The target is an AlpA family phage regulatory protein from Variovorax paradoxus, a member of a family of small DNA-binding regulators. The binder is a nanobody, a single antibody domain that reaches its target mainly through three loops, CDR1, CDR2 and CDR3. Every structure and every change in binding described here comes from a computational model judging predicted interfaces; nothing is measured.

Target sequence: MQAARLLQEALTLLCSDSTLPLAQTIRRAPDRLLRLPEVERLTGLRRSAIYEQMRKGIFPRSVKAGQRTTAWPESAVQSWIAERMNERTT

Starting nanobody: QVQLQESGGGLVQAGGSLRLSCAASGTTDNIHWMGWYRQAPGKEREFVAAINIYGPTLYADSVKGRFTISRDNAKNTVYLQMNSLKPEDTAVYYCAVYEVDESTARFLRYWGQGTQVTVSS

The predicted pose of the binder on its target:
Amino acid sequence: MQAARLLQEALTLLCSDSTLPLAQTIRRAPDRLLRLPEVERLTGLRRSAIYEQMRKGIFPRSVKAGQRTTAWPESAVQSWIAERMNERTT
Amino acid sequence: QVQLQESGGGLVQAGGSLRLSCAASGTTDNIHWMGWYRQAPGKEREFVAAINIYGPTLYADSVKGRFTISRDNAKNTVYLQMNSLKPEDTAVYYCAVYEVDESTARFLRYWGQGTQVTVSS
Repeated sequence: MQAARLLQEALTLLCSDSTLPLAQTIRRAPDRLLRLPEVERLTGLRRSAIYEQMRKGIFPRSVKAGQRTTAWPESAVQSWIAERMNERTT
Repeated sequence: QVQLQESGGGLVQAGGSLRLSCAASGTTDNIHWMGWYRQAPGKEREFVAAINIYGPTLYADSVKGRFTISRDNAKNTVYLQMNSLKPEDTAVYYCAVYEVDESTARFLRYWGQGTQVTVSS
């Protein structure tokens, strides 16, 4: 799956000082737009939390994918998830 | 507090298989991602695989096609089926789980104690 692979590569890049080998192998460019339900499923955030984090500048901003459709670039959501997974342990 | 109990490690010959398990206890129902990392002697801990509560999976390139991650949400347990093992897979394997704090949008990561996997040539 394209989205899972991109997320996996971004996650590995952010997890340790071994980022150089991953960066050397990444050649991903295609970006698809995710609708809100998929963003909720991937992030574990509900709609209100997603919009609050966007307002704070923490979560990637949405784009319009048509006249009335809000969507998020997959690469941006994947990077956000990878950053959260790489944060220090609690 | 989340507590993690790993099992299934051991010694196996190259080409063999092992299945790791990690059960989480003392947790809420929002363990959003569960996964595995590994650390070989003298190396940094590295990502192996993760699985989302809804099914999406992630794999490091070095294990893709050989390892399969799965989870049982009712038991809060993640599994790593490791096939076609190589000596370079030798490492301590650590379970990791992530809870999402919606108010801060943070992934709260908890580590297991680790289980040794040794692959002999």

Residues are numbered sequentially along each chain as shown. Each edit is written as the old residue and its position, an arrow, and the new residue, and every edit is made in the nanobody.

In the starting model, the nanobody sits across target helices and the loops beside them. From CDR1, H32 hydrogen-bonds to the target backbone at R41, L42 and G44, while W33 rests on the target's M85. From CDR2, Y54 lies against target R41, and N52 hydrogen-bonds to that residue's backbone. CDR3 does much of the rest. Its F107 fills a patch made by target residues T43, W80, I81, R84 and M85, its A105 nestles against L45, Q53 and W80, and its V100 touches G44. Two charged pairs, binder E102 with target R46 and binder R106 with target E87, add to the contact.

What happens if Y98 in CDR3 becomes glutamate, Y98->E? The tyrosine's side chain hydrogen-bonds to the backbone of target M85 and also packs against that residue. The calculation neither favors nor disfavors the replacement to any real degree, so the starting design stays the current lead. E98 still packs on M85 but loses the hydrogen bond. Binder R109 gains one to the backbone of target R84, which may offset the loss.

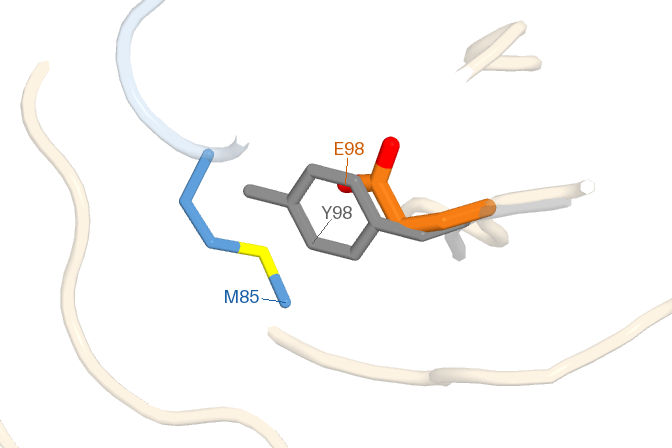
Close-up of Y98->E, with the old side chain in gray, the new one in orange and target residue M85 in blue. Throughout, dashed lines are the polar contacts of just the one model drawn; some don't hold up in repeat predictions, and the text doesn't count them.

How does the design respond to L58->E in CDR2, where the leucine only grazes target Q8? The replacement is favored by the calculation and becomes the current lead. The nanobody settles into a shifted pose, in which E58 packs on target Q78 and hydrogen-bonds to it. A plausible reason is that a polar side chain can pair with Q78 in a way leucine cannot, though the shift makes the cause harder to isolate.

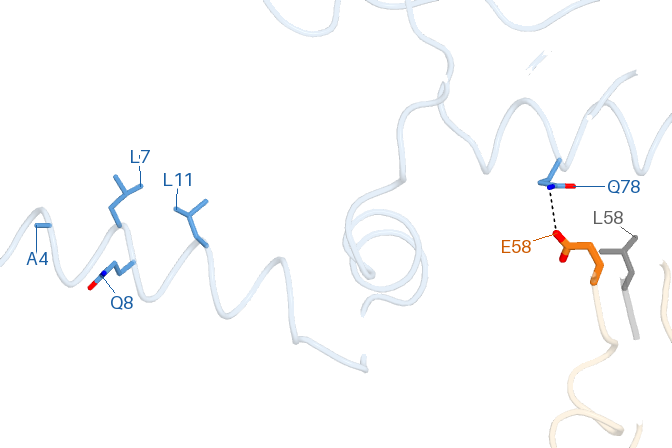
Close-up of L58->E with target residues A4, L7, Q8, L11 and Q78.

Next comes F107->Y in CDR3, which adds a hydroxyl group to the ring. F107 packs on target W80, I81, R84 and M85. Does the extra polar group help or hurt there? It is expected to enhance affinity, and Y107 is carried forward. The tyrosine keeps its packing on W80, R84 and M85, though not on I81, and gains a hydrogen bond to the backbone of target T43. That added bond probably accounts for the gain, since the ring itself is retained.

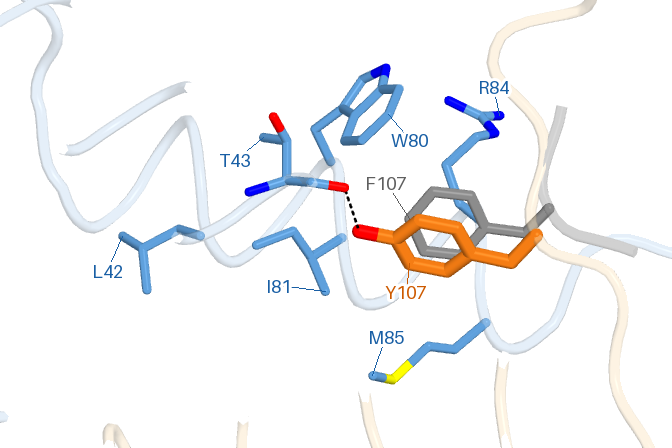
Close-up of F107->Y with target residues L42, T43, W80, I81, R84 and M85.

T104, also in CDR3, has no steady contact with the target. Could a large aromatic residue, T104->Y, find one? It does, yet the replacement is strongly disfavored by the calculation, and the current lead is unchanged. Y104 packs on target R46 and pairs with it backbone to backbone, but the pose shifts. Binder E102 loses its packing on R46 and its hydrogen bond to that residue's backbone, and A105 loses its packing on L45. The bulky ring appears to cost more in neighboring contacts than it brings.

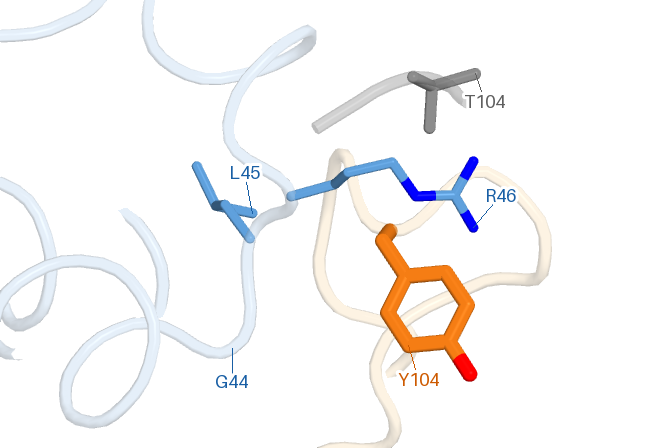
Close-up of T104->Y, the old binder laid onto the new pose, with target residues G44, L45 and R46.

A105 packs on target L45 and Q53. What does trimming away its one small methyl group, A105->G, do? The trial is expected to reduce affinity, so A105 stays. G105 only skims L45 and W80. The backbone of neighboring T104 gains a hydrogen bond to Q53, while E102 loses one to the backbone of R46. The likely cost is the lost packing surface, small as the methyl group is.

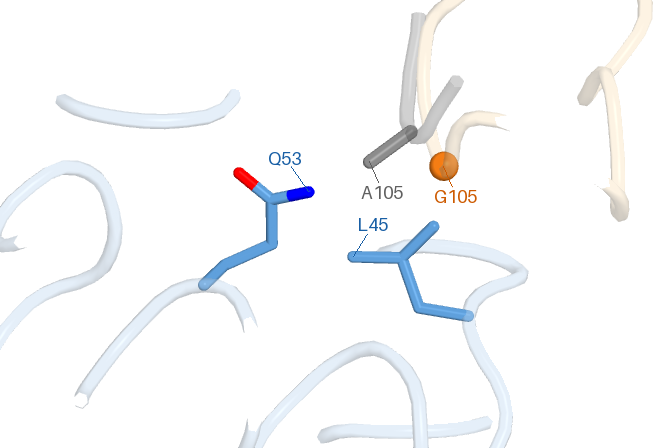
Close-up of A105->G with target residues L45 and Q53.

Does Y54 in CDR2 need its hydroxyl group? The replacement Y54->F removes it and leaves the ring, which packs on target R41. Affinity is expected to stay about level, and the current lead is kept. F54 packs on R41 just as the tyrosine does, which suggests that the ring matters here more than the hydroxyl.

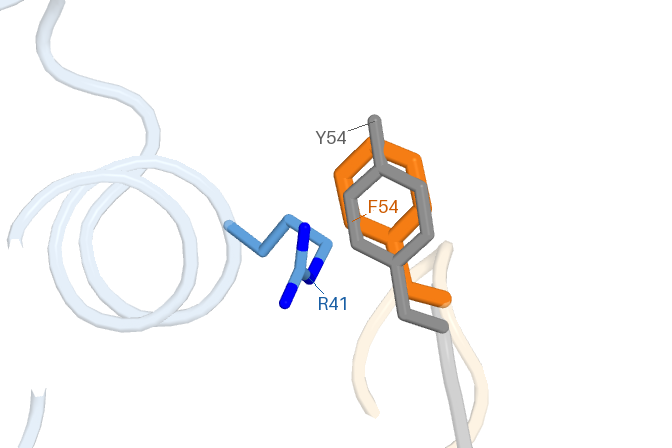
Close-up of Y54->F with target residue R41.

A little further along CDR2, P56 packs on target L42. Would a more flexible hydrophobic residue, P56->L, do the job better? The calculation sees little to separate the two, and P56 remains. L56 also packs on L42. The pose shifts, with binder H32 gaining packing on L42 and N52 losing its hydrogen bond to that residue's backbone. Both side chains are hydrophobic, like L42 itself, so a near tie is reasonable.

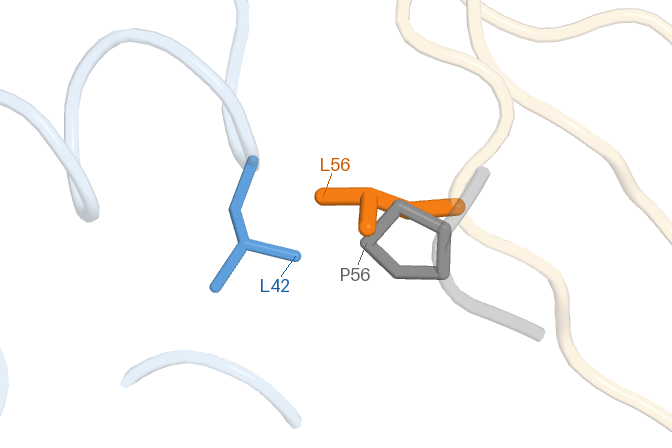
Close-up of P56->L with target residue L42.

V100 in CDR3 packs on target G44. What if it becomes longer and polar, as in V100->Q? This replacement is expected to reduce affinity greatly, and the current lead stands. The model cannot place the variant with confidence, so there are no new contacts to read. Perhaps glutamine's polar side chain suits this spot less well than compact, hydrophobic valine.

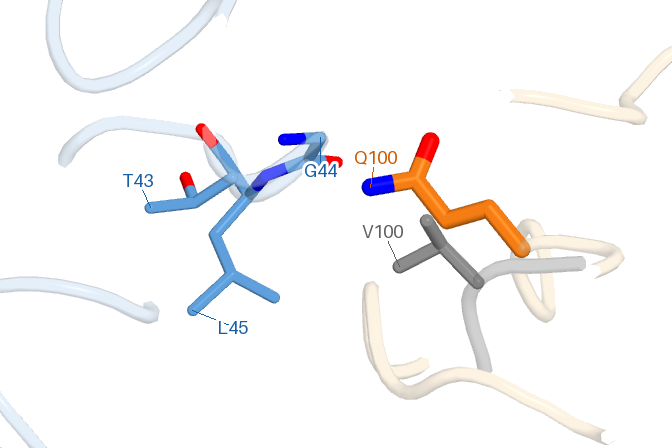
Close-up of V100->Q, the variant laid onto the earlier design's pose, with target residues T43, G44 and L45.

In CDR1, H32 hydrogen-bonds to the backbone of target R41 and G44 and packs on G44. The replacement H32->F gives up that hydrogen bonding for a purely hydrophobic ring. Is the exchange worthwhile? By the calculation it is favored, and F32 joins the current lead. The ring now packs on target L42, T43 and G44. In the shifted pose, binder W33 and N52 each lose a hydrogen bond to the backbone of L42, while the backbone of A105 gains one to R84. Broader hydrophobic packing may outweigh the lost bonds.

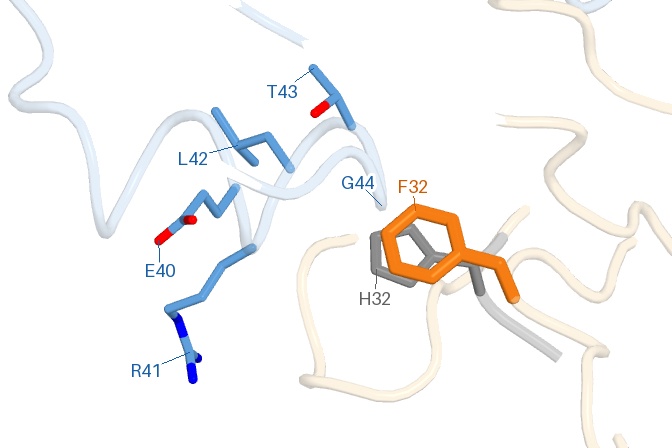
Close-up of H32->F with target residues E40, R41, L42, T43 and G44.

With F32 in place, does T104->Y fare differently? T104 now just brushes target Q53. The trial is again heavily disfavored, and T104 stays. Y104 makes no steady contact with the target, and binder E102 loses its packing on L45. As before, a large side chain here seems to disturb its neighbors without paying its way.

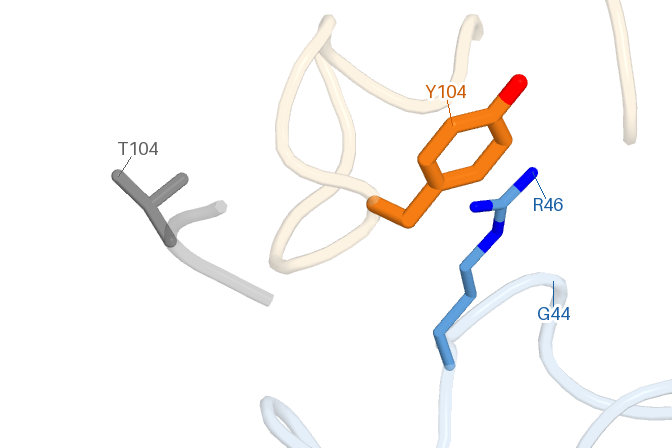
Close-up of T104->Y in the later lead, the old binder laid onto the new pose, with target residues G44 and R46.

F32 packs on target L42, T43 and G44. Is any hydrophobic side chain enough, or does the ring matter? F32->L puts this to the test. A large loss of affinity is expected, and F32 is retained. No reliable placement emerges for the variant, so its contacts cannot explain the result. Leucine is hydrophobic but smaller and not aromatic, which hints that the ring itself is useful.

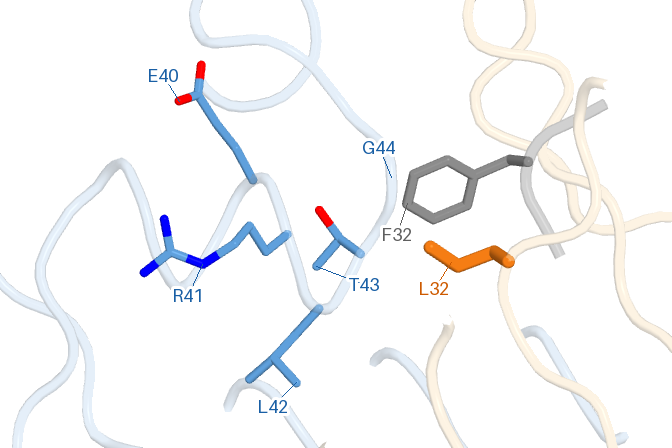
Close-up of F32->L with target residues E40, R41, L42, T43 and G44.

E102 in CDR3 forms a salt bridge with target R46, hydrogen-bonds to its backbone, and packs on L45, R46 and A49. Can an uncharged aromatic ring stand in for it, as in E102->Y? The calculation disfavors this by a wide margin, so E102 stays. Y102 still packs on R46, but the salt bridge and hydrogen bond are gone. Elsewhere, Y107 gains packing on T43 and loses it on W80, and A105 loses its backbone bond to R84. Losing the negative charge opposite R46 is the likeliest problem.

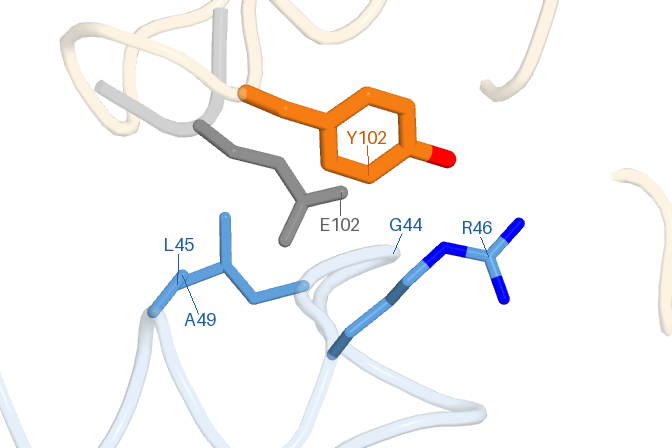
Close-up of E102->Y with target residues G44, L45, R46 and A49.

How much rests on the side chain of Y107? It hydrogen-bonds to the backbone of target T43 and packs on W80, I81, R84 and M85. Y107->G removes it altogether. The expected drop in affinity is large, and the current lead is untouched. The model offers no dependable pose for the variant. Glycine has no side chain with which to fill this patch, a probable reason for the result.

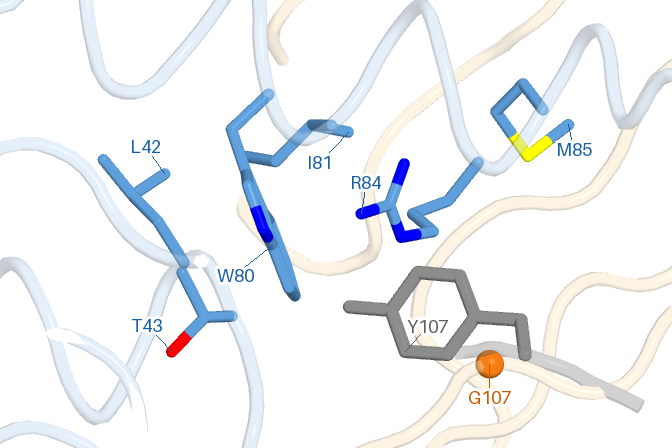
Close-up of Y107->G with target residues L42, T43, W80, I81, R84 and M85.

A smaller change at the same position is Y107->F, which keeps the ring and drops the hydroxyl. Is the ring sufficient? Not by this calculation, which strongly disfavors the replacement; Y107 remains. F107 still packs on target W80, R84 and M85, but the hydrogen bond to T43 is lost, as is the one from A105's backbone to R84. The missing hydroxyl is a likely contributor.

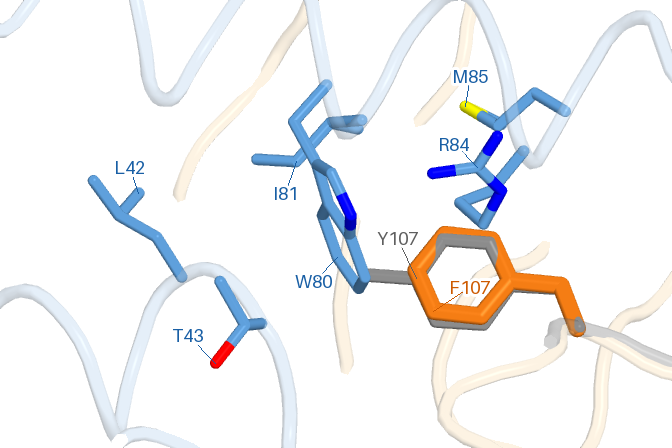
Close-up of Y107->F with target residues L42, T43, W80, I81, R84 and M85.

Position 58 comes up again. In the current lead, E58 hardly reaches target Q78. What does E58->L, a return to the starting residue, do now? It is expected to enhance affinity, and L58 is carried forward. The leucine packs on target M85, although A105's backbone loses its hydrogen bond to R84. A hydrophobic match with M85 may explain the gain. The preference at this position has reversed since the earlier trial, so it seems to depend on the surrounding design and pose.

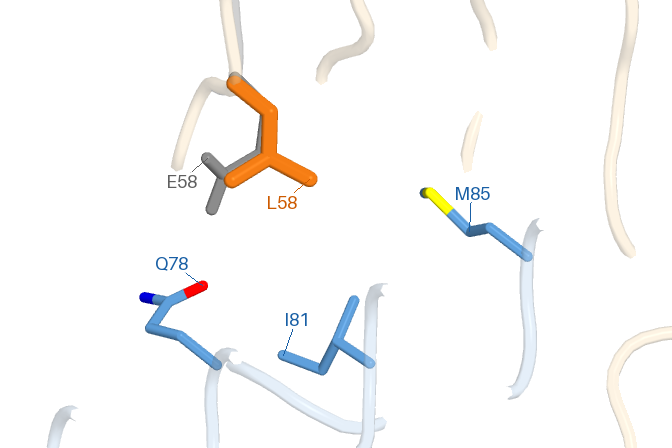
Close-up of E58->L with target residues Q78, I81 and M85.

Does the changed residue at 58 alter the need for a hydroxyl at 107? Y107->F is tried once more. Y107 hydrogen-bonds to the backbone of target T43 and packs on T43, W80, I81, R84 and M85. Once again affinity is expected to fall sharply, and Y107 stays. F107 keeps W80, R84 and M85 but loses its packing on I81, along with both the bond to T43 and the packing on it. The same polar contact is again a probable part of the loss.

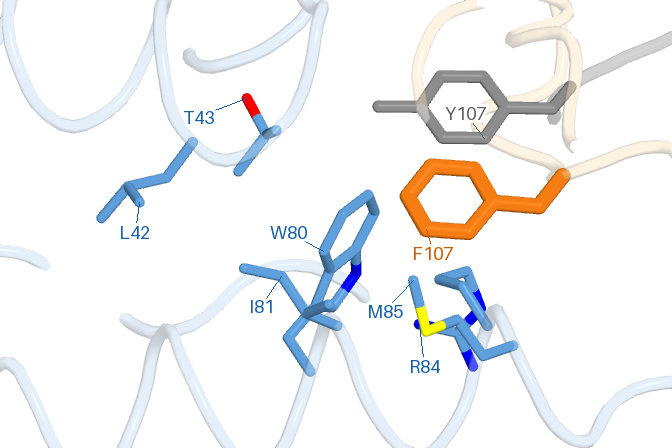
Close-up of Y107->F in the later lead, with target residues L42, T43, W80, I81, R84 and M85.

R106 in CDR3 lies loosely near target R84, E87, R88 and T89. Might a hydrophobic ring, R106->F, grip better? The trial is disfavored by the calculation, and R106 is kept. F106 makes only light contact with R84 and E87, and binder E102 loses its packing on L45. Phenylalanine also lacks the positive charge that could attract E87, a possible part of the cost.

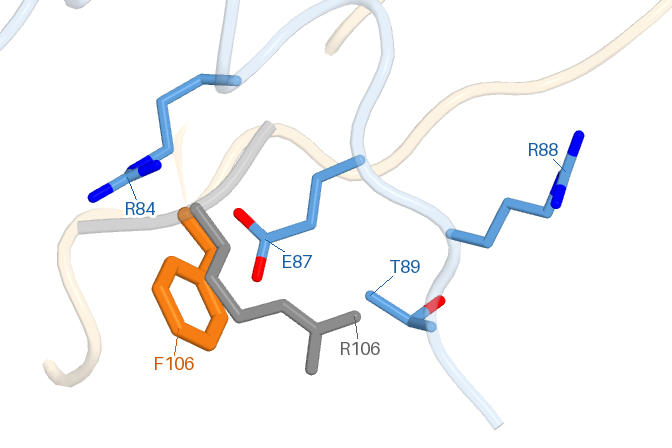
Close-up of R106->F with target residues R84, E87, R88 and T89.

Back in CDR1, F32 packs on target L42, T43 and G44. Since a hydroxyl proves useful at 107, would one help here too, through F32->Y? The replacement is expected to reduce affinity, and F32 holds its place. Y32 does gain hydrogen bonds to the backbone of E40 and R41, and it packs on R41, T43 and G44. It loses L42, however, and Y107 loses its packing on W80. The added polarity may suit this hydrophobic contact poorly.

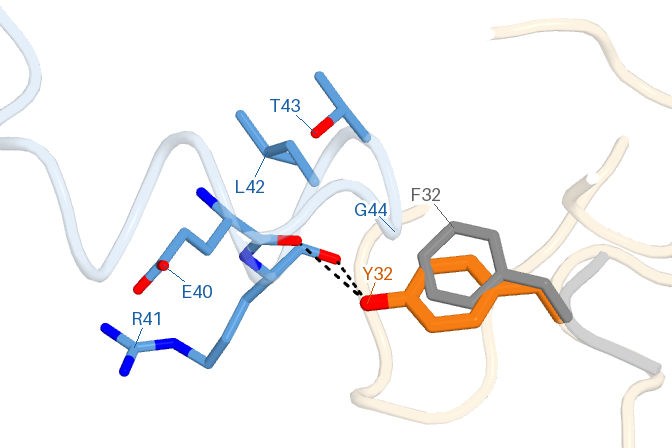
Close-up of F32->Y with target residues E40, R41, L42, T43 and G44.

In CDR2, Y54 still packs on target R41. What if it becomes positively charged, Y54->R? The calculation disfavors this strongly, and the current lead stands. R54 still packs on R41 and gains a backbone hydrogen bond to it, while N52 gains one to the backbone of L42. A105 loses its packing on L45. R54 and the target's R41 are both positively charged, so they probably repel each other.

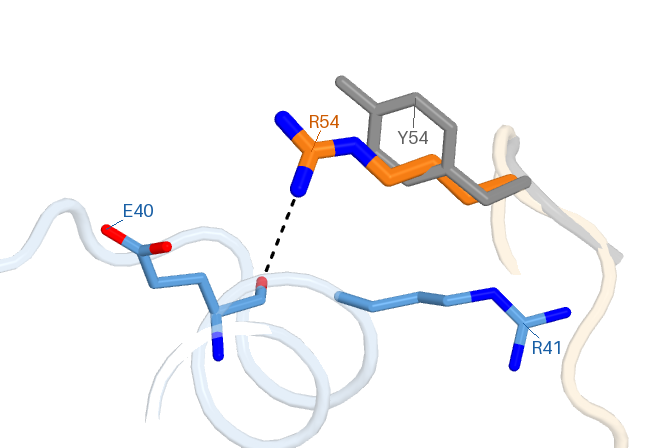
Close-up of Y54->R, the old binder laid onto the new pose, with target residues E40 and R41.

The overall best is therefore the lead carrying F32, L58 and Y107. Because position 58 has returned to leucine, it differs from the starting nanobody only by H32->F/F107->Y, and its predicted affinity is much improved over the start.

Final nanobody: QVQLQESGGGLVQAGGSLRLSCAASGTTDNIFWMGWYRQAPGKEREFVAAINIYGPTLYADSVKGRFTISRDNAKNTVYLQMNSLKPEDTAVYYCAVYEVDESTARYLRYWGQGTQVTVSS

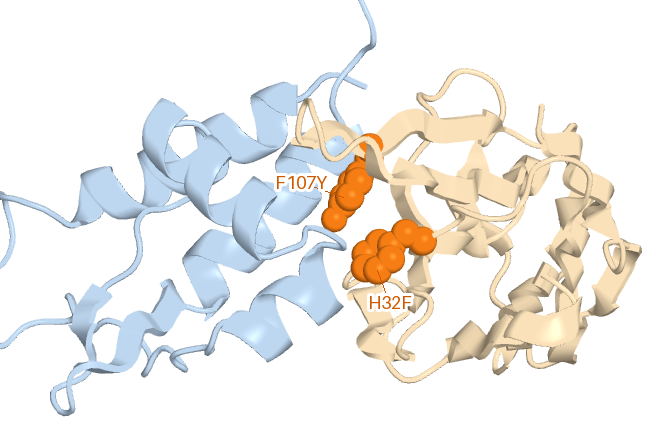
The whole final complex, with the target in pale blue, the binder in pale orange and the side chains that differ from the start as orange spheres.

What does this target want from a binder? The predictions favor an aromatic residue that can also hydrogen-bond at 107, where tyrosine covers the patch around W80, R84 and M85 and reaches the backbone of T43. At 32 they favor phenylalanine, a hydrophobic ring against L42, T43 and G44; histidine, leucine and tyrosine all fare worse. At 102 they favor a negative charge facing R46, and at 100 compact, hydrophobic valine beside G44 rather than glutamine.

Position 54 accepts either tyrosine or phenylalanine against R41, but the predictions advise against a positive charge there. Position 105 favors alanine over glycine, 104 is a poor place for tyrosine, and 106 does better with arginine than with phenylalanine. Proline and leucine are about equal at 56, as are tyrosine and glutamate at 98. Position 58 carries a caution: glutamate is preferred in one context and leucine in another, so a lesson learned early deserves retesting once its neighbors change. W33, N52 and R109 also touch the target in the final model, but no trial replaces them, so their importance remains open.